Binder design against an archaeal acylphosphatase

The target is an acylphosphatase from Archaea.

Target sequence: MNEEKRVEIKVFGLVQGVFFRASTRDVGRKLGLKGTVRNMNDGSVEIIAEGTEEKLSKLIKFAKQGPPSAEVYDVQVTWIQAKGDMTYFGISF

Starting binder sequence: DSLLDLVEKQLEALEKMDEDKVDEEDVEDMKEALEYLIELAKKEAKPYIQRFIDINARRGIEEIEEAAKRGHEAALSVAKKYMKLIVEELEKQ

The two are predicted to dock like this:
């Protein structure tokens, strides 16, 4: 039985203004994950997603690399139990 | 040089977008991409290039907002127009 998990990912670097959110949304949708991605006031990108551990690990691998325009310096990942409150993967503003 | 690389990657990303699936989230990303060019130019470019980017990126943001009232695909077309304009000017340098 695949247990649903939740991750909160914070991405630091040259990560805003480089379509990081759109790329993350597309990857999340392709993986069948629910979640959201947004730019934070401190210049980081926040990703919150729910799904199986296998799919979430693939999303984390993407976040560590970023789209070609990005330069990712650091990624902080927090794993918690799924809350069941996430919807179709979208960008928050 | 790094400005040119960035805007070429931004334009490539826009050219890969599916016009039928462009939504309001994508339109906000287009405006943020132009805003980021303004900020990067302040840090990295000579005064003439800073002013060129400031004028044309801000004009692009305004025209994207106006075009979005007619449709998200119209906003995409404007974003491509202004990024091409910026690429063309930077290639002359």
């Amino acid at each position: 039985m695949n247990e649903e998990k939740r991750v909160e990912i914070k991405v630091f670097g040259l990560v805003q203004g480089v379509f990081f959110r759109a790329s993350t949304r597309d990857v999340g949708r392709k993986l069948g994950l629910k979640g959201t991605v947004r730019n934070m006031n401190d210049g980081s990108v926040e990703i919150i997603a729910e799904g199986t551990e296998e799919k979430l690990s693939k999303l984390i691998k993407f976040a560590k690399q970023g789209p070609p325009s990005a330069e990712v310096y650091d990624v902080q990942v927090t794993w918690i139990q799924a809350k069941g409150d996430m919807t179709y993967f979208g960008i928050s503003f | 040089d790094s400005l040119l690389d960035l805007v070429e990657k931004q334009l490539e990303a826009l050219e890969k977008m599916d016009e039928d699936k462009v939504d309001e989230e994508d339109v906000e990303d287009m405006k943020e991409a132009l805003e980021y060019l303004i900020e990067l130019a302040k840090k990295e470019a000579k005064p003439y290039i800073q002013r060129f980017i400031d004028i044309n990126a801000r004009r692009g943001i305004e025209e994207i907002e106006e075009a979005a009232k007619r449709g998200h695909e119209a906003a995409l077309s404007v974003a491509k127009k202004y990024m091409k304009l910026i690429v063309e000017e930077l290639e002359k340098q």

All structures and binding outcomes here are computed predictions, not laboratory measurements.

Trial 1. The starting binder is the first template, meaning the best design so far. How does the mutation D29R alter the way it recognises the target?

Result: Predicted recognition worsens. Arginine reverses the charge at this position in helix 2, but neither design settles reliably on the target, so contacts cannot explain the drop.

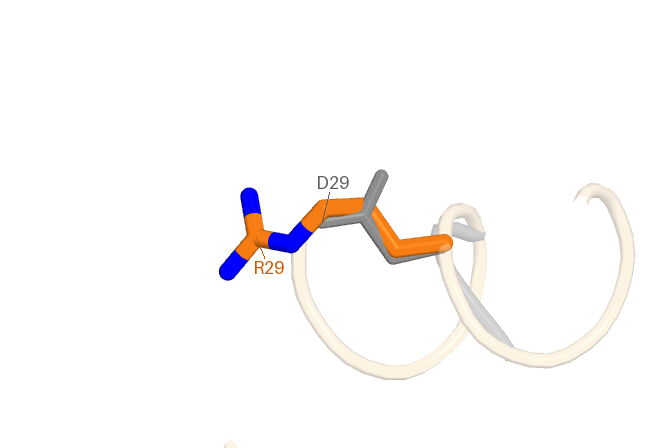
D29R with the old binder overlaid on the new pose, the old side chain gray and the new orange; target residues, blue in other close-ups, are too distant to draw. Here and below, any dashes link polar atoms that lie close in one sampled model; some don't hold up in repeat predictions, and the text doesn't count them.

Trial 2. Does the A13Q variant bind the target less well than the template?

Result: No, it is predicted to bind about as well. A longer, polar side chain in helix 1 leaves the binder's placement uncertain, and the template keeps Ala13.

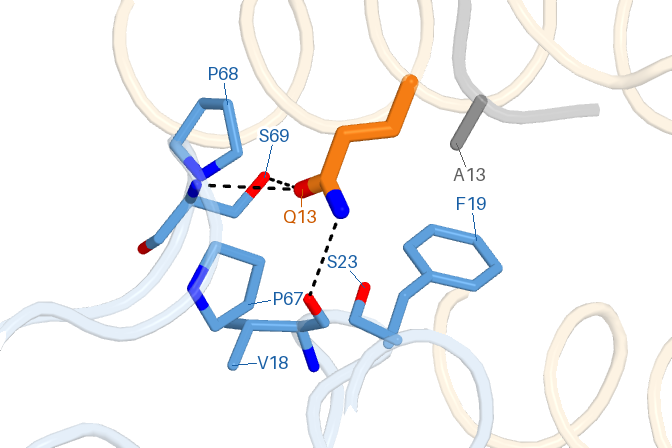
A13Q with target Val18, Phe19, Pro68 and Ser69.

Trial 3. Is the E28D variant worse at binding than the template?

Result: Yes, it is predicted to be worse. The mutation shortens an acidic side chain in helix 2. Without a dependable pose, the cause is unclear.

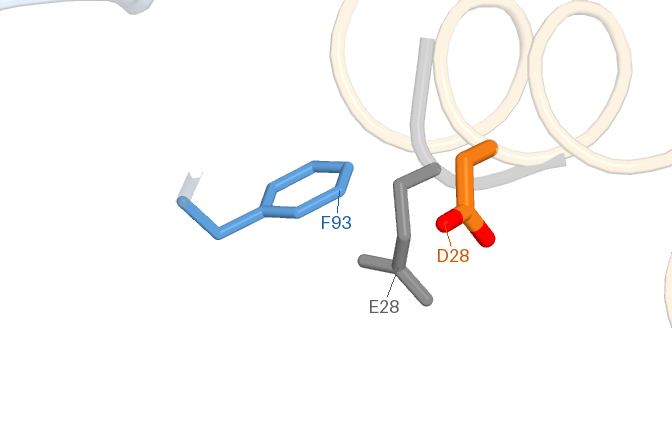
E28D with target Phe93.

Trial 4. How does D29W alter recognition of the target?

Result: Modelled recognition worsens. A bulky aromatic replaces the small acid in helix 2, and the binder still has no clear position to interpret.

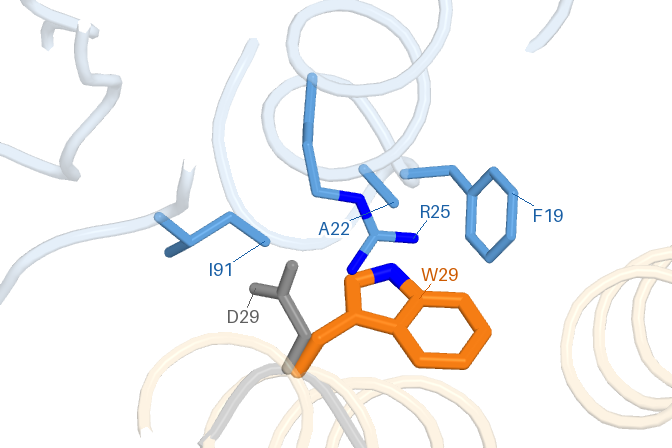
D29W with target Phe19, Ala22, Arg25 and Ile91, the old binder overlaid on the new pose.

Trial 5. Does the L14Y variant bind less well than the template?

Result: Yes, weaker binding is predicted. Tyrosine adds bulk and a hydroxyl to helix 1, but both poses are too uncertain to suggest a reason.

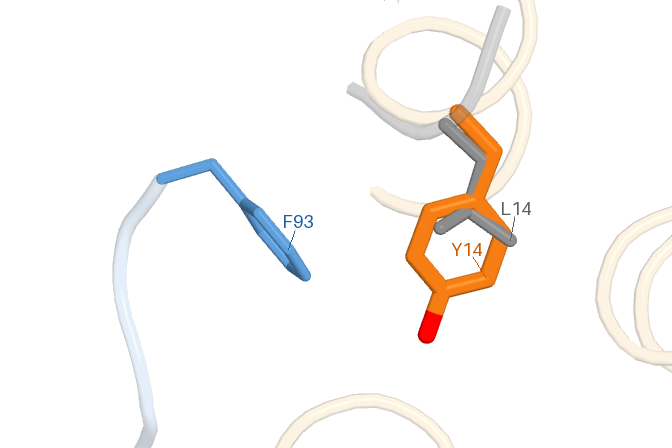
L14Y with target Phe93, the old binder overlaid on the new pose.

Trial 6. Is the D23Y variant a poorer binder than the template?

Result: No, it is predicted to be better and becomes the template. The binder now takes a definite pose. Its loop residue Tyr23 only grazes target Arg25, so direct contact explains little of the gain.

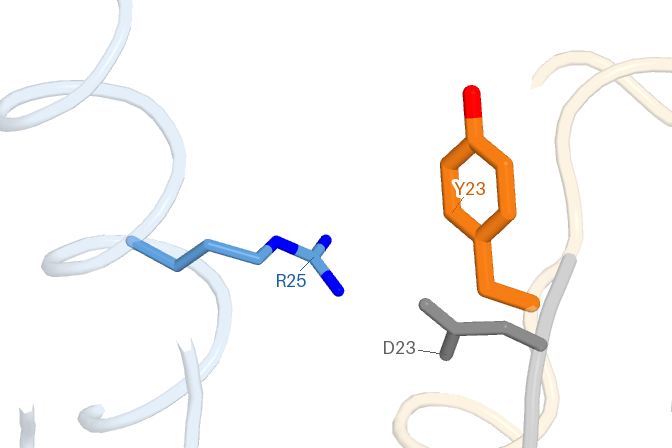
D23Y with target Arg25.

Trial 7. How do K9N and Y36N together alter recognition?

Result: Predicted recognition worsens. In the template, Lys9 in helix 1 rests against target Ser69, and Tyr36 in helix 2 covers target Gly17. With the shorter asparagines, the pose becomes uncertain again. Lost packing is a plausible cause, though neither mutation can be singled out.

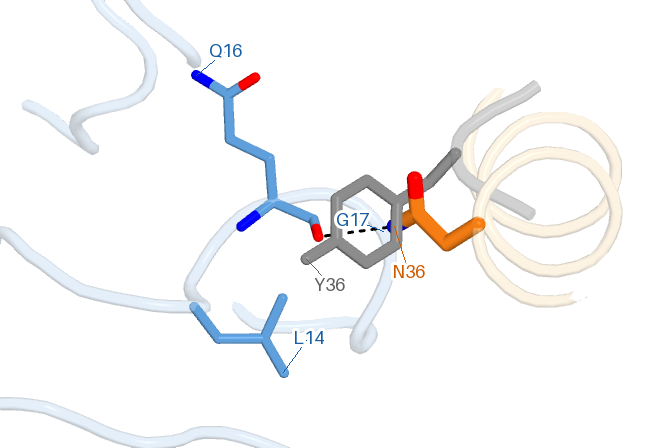
Y36N with target Leu14, Gln16 and Gly17.

Trial 8. Does the D29E variant bind less well than the template?

Result: No, it is predicted to bind better and is carried forward. Binder Asp29 already touches target Phe19, forms a salt bridge with Arg21 and hydrogen-bonds to the Ala22 backbone. Glu29 keeps these contacts, packs against target Arg21 and bonds to its backbone too. The extra methylene probably brings the carboxylate closer to backbone NH groups. Neither arginine nor tryptophan, tried earlier, offers such an acceptor.

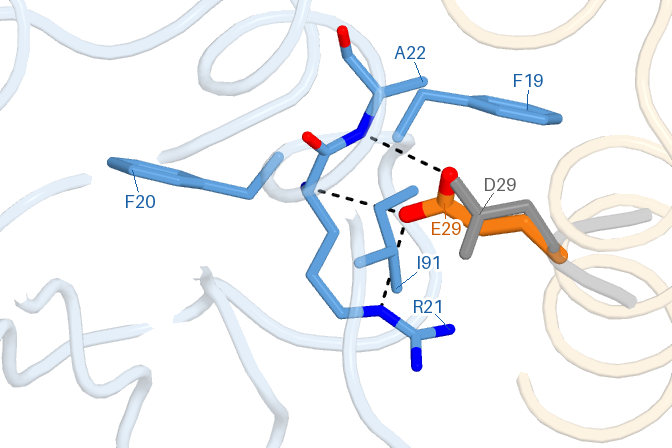
D29E with target Phe19, Phe20, Arg21 and Ala22.

Trial 9. Is the A33S variant worse at binding than the template?

Result: Yes, its computed binding is worse. Ala33 in helix 2 sits against target Phe19, whereas serine only brushes that ring and target Gly17. Binder Glu29 also loses its packing and backbone bond with target Arg21, and binder Tyr23 loses its packing on target Arg25. A hydroxyl seems ill suited to this nonpolar spot.

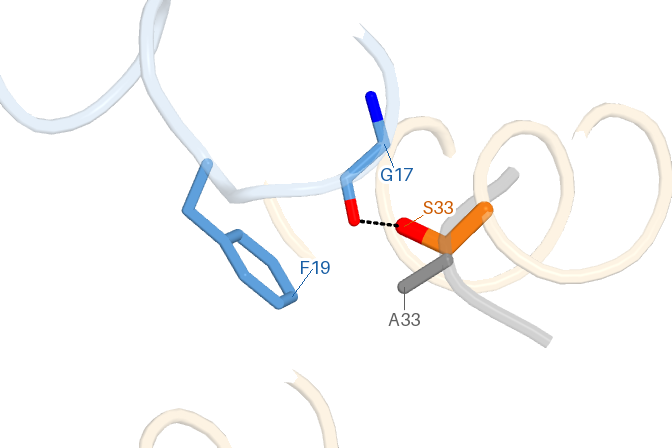
A33S with target Gly17 and Phe19.

Trial 10. How do A13Q and Y36L together change recognition?

Result: Predicted recognition improves greatly, and both enter the template. Binder Ala13 touches only target Phe19. Gln13 also reaches target Pro68 and hydrogen-bonds to the Val18 backbone and to Ser69, including its backbone. Binder Leu36 keeps tyrosine's contact with target Gly17 and trades target Val18 for Leu14. A13Q alone made little difference in the starting binder, so the gain may come from Leu36, from glutamine meeting an established interface, or both.

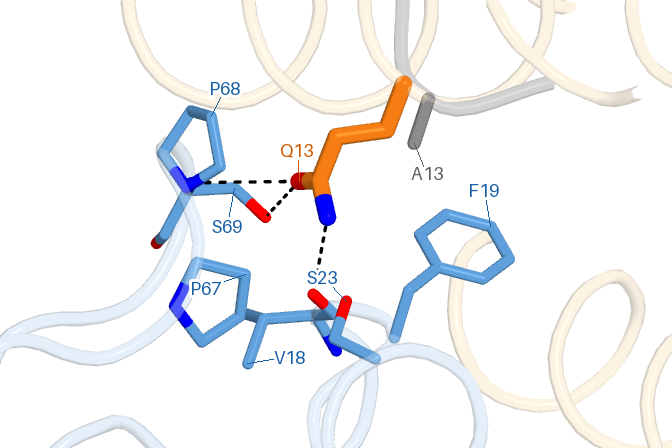
A13Q with target Val18, Phe19, Pro68 and Ser69.

Trial 11. Does the L14F variant bind less well than the template?

Result: Yes, far less well in the prediction. Both side chains meet target Phe19, but with phenylalanine present, binder Gln10, Met30 and Ala33 lose their packing on it. A new contact between binder Glu29 and target Ala22 does not compensate. Since tyrosine also fared poorly, an aromatic ring may be too bulky here.

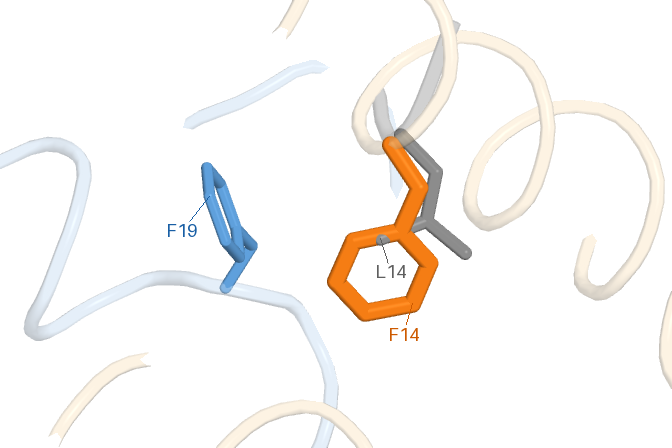
L14F with target Phe19.

Trial 12. Is the variant with Q10N, Q13A and L36A worse at binding than the template?

Result: Yes, it is predicted to be far worse. Binder Asn10 stays on target Phe19 and gains hydrogen bonds to Ser69, but loses glutamine's bond to the Gly17 backbone. Binder Ala13 retains only target Phe19, while binder Ala36 loses target Leu14 and scarcely reaches Gly17. The shorter side chains probably cover the site less fully, though their separate effects are unknown.

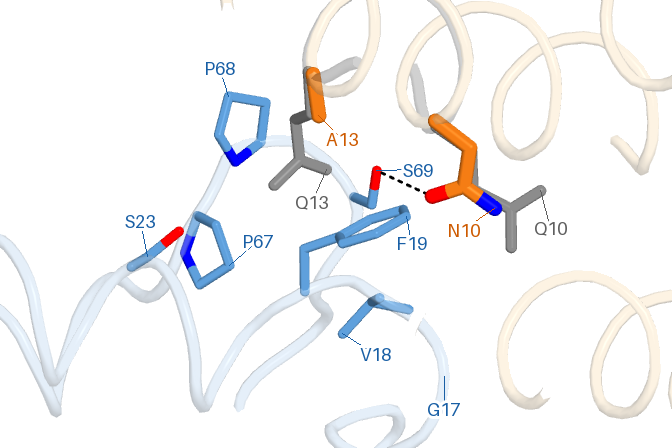
Q13A and Q10N with target Gly17, Val18, Phe19, Pro68 and Ser69.

Trial 13. How does L6V alter recognition?

Result: Modelled recognition worsens. Leu6 in helix 1 lies against target Ser69, which valine hardly reaches. Leucine's length seems to matter, and valine is also generally less favourable in helices.

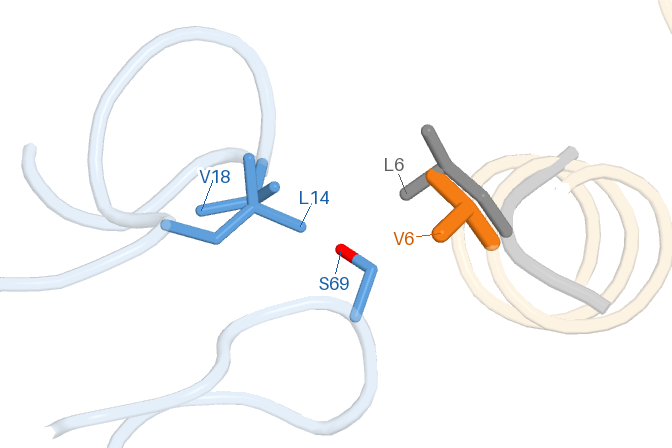
L6V with target Leu14, Val18 and Ser69.

Trial 14. Does the Q13E variant bind less well than the template?

Result: Yes, weaker binding is expected. Glutamate preserves the packing on target Phe19 and Pro68 but loses the hydrogen bonds to Val18 and Ser69. It lacks glutamine's amide donor and probably leaves an unpaired charge beside nonpolar rings.

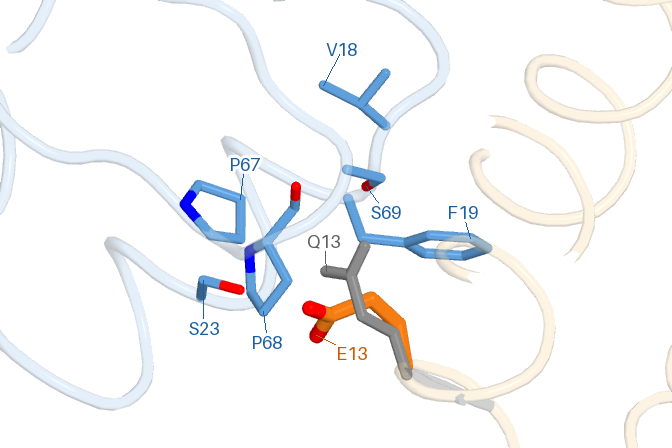
Q13E with target Val18, Phe19, Pro68 and Ser69.

Trial 15. Is the variant with L6H and Q10H a poorer binder than the template?

Result: Yes, its predicted binding is much poorer. Binder His6 still meets target Ser69. Binder His10 touches target Val18 and bonds through its own backbone to Ser69, but gives up the Gly17 bond and Phe19 packing. Those losses may explain the drop, although His6 could contribute.

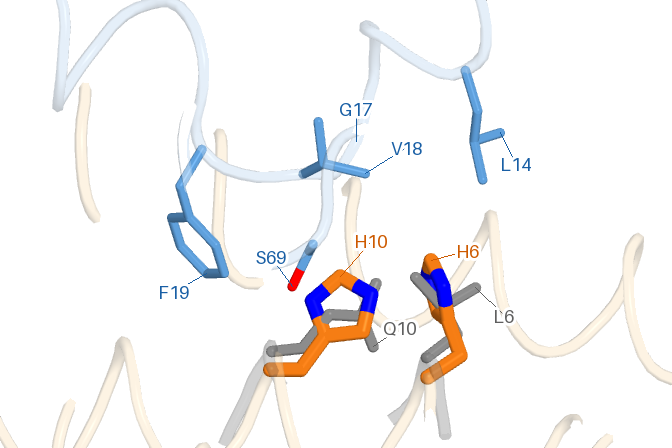
Q10H and L6H with target Gly17, Val18, Phe19 and Ser69.

Trial 16. How do D1M, K9R and Q13W together alter recognition?

Result: Predicted recognition improves, and all three are kept. Binder Asp1 has no lasting contact, whereas Met1 lies against target Ser69 and Glu71 and bonds to Glu71 through its own backbone. Binder Arg9 retains lysine's packing on target Pro68 and Ser69 and adds a hydrogen bond to the Pro68 backbone. Binder Trp13 gives up glutamine's hydrogen bonds and Pro68 contact to spread across target Phe19, Ala22 and Ser23. The added contacts may outweigh those lost, but no single mutation can take the credit.

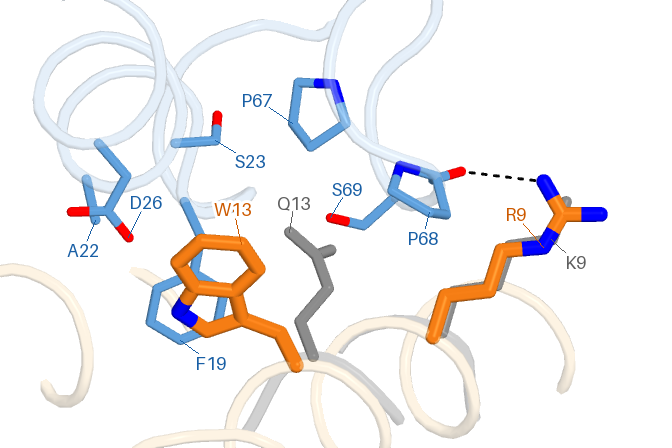
Q13W and K9R with target Phe19, Ala22, Ser23, Pro68 and Ser69.

Trial 17. Does the variant with R9Y and E25Q bind less well than the template?

Result: Yes, much weaker binding is predicted. Binder Tyr9 stays against target Pro68 and Ser69 but loses the backbone bond. Gln25 in helix 2 touches target Ile91 and Phe93 as glutamate does, without the charge. Binder Met1, Leu6 and Tyr23 lose their packing on target Glu71, Ser69 and Arg25, respectively. This suggests a wider shift, which either mutation could cause.

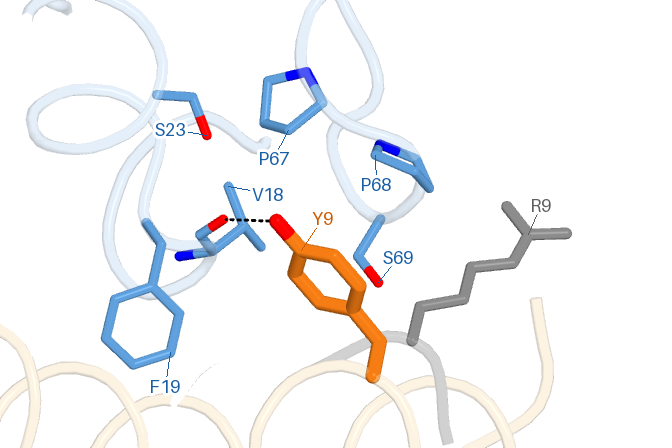
R9Y with target Phe19, Pro67, Pro68 and Ser69.

The best design overall comes from trial 16. It differs from the start by D1M, K9R, A13W, D23Y, D29E and Y36L, and is predicted to bind far better, with a confidently modelled interface.

Final binder sequence: MSLLDLVERQLEWLEKMDEDKVYEEDVEEMKEALELLIELAKKEAKPYIQRFIDINARRGIEEIEEAAKRGHEAALSVAKKYMKLIVEELEKQ

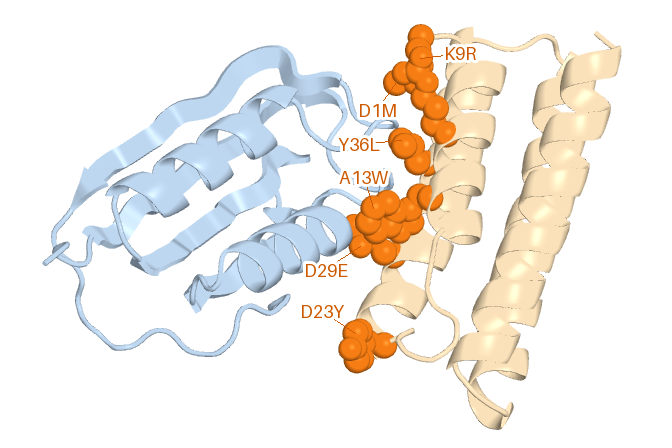
The final complex, with the target pale blue, the binder pale orange and side chains that differ from the start as orange spheres.

The predictions favour a binder that surrounds target Phe19, using glutamine at position 10, leucine at 14, alanine at 33 and an uncharged, far-reaching side chain at 13: glutamine, or tryptophan alongside Met1 and Arg9. They also favour glutamate at 29, which pairs with target Arg21 and bonds to the backbone from Phe20 to Ala22. Binder Glu32 and Asp26 form salt bridges with target Arg21 and Arg25, respectively, though neither is varied here.

Around this centre, binder Met1, Leu6 and Arg9 cover the target's Pro68 to Glu71 stretch. Binder Leu36 meets target Leu14 and Gly17, binder Glu25 meets target Ile91 and Phe93, and tyrosine is preferred to aspartate at binder position 23, beside target Arg25.

The predictions argue against aromatics at binder position 14, serine at 33, glutamate at 13, valine at 6, aspartate at 28, and arginine or tryptophan at 29. Replacing Gln10, shrinking Leu36 or combining Tyr9 with Gln25 also looks costly, though that evidence comes only from mutations made together.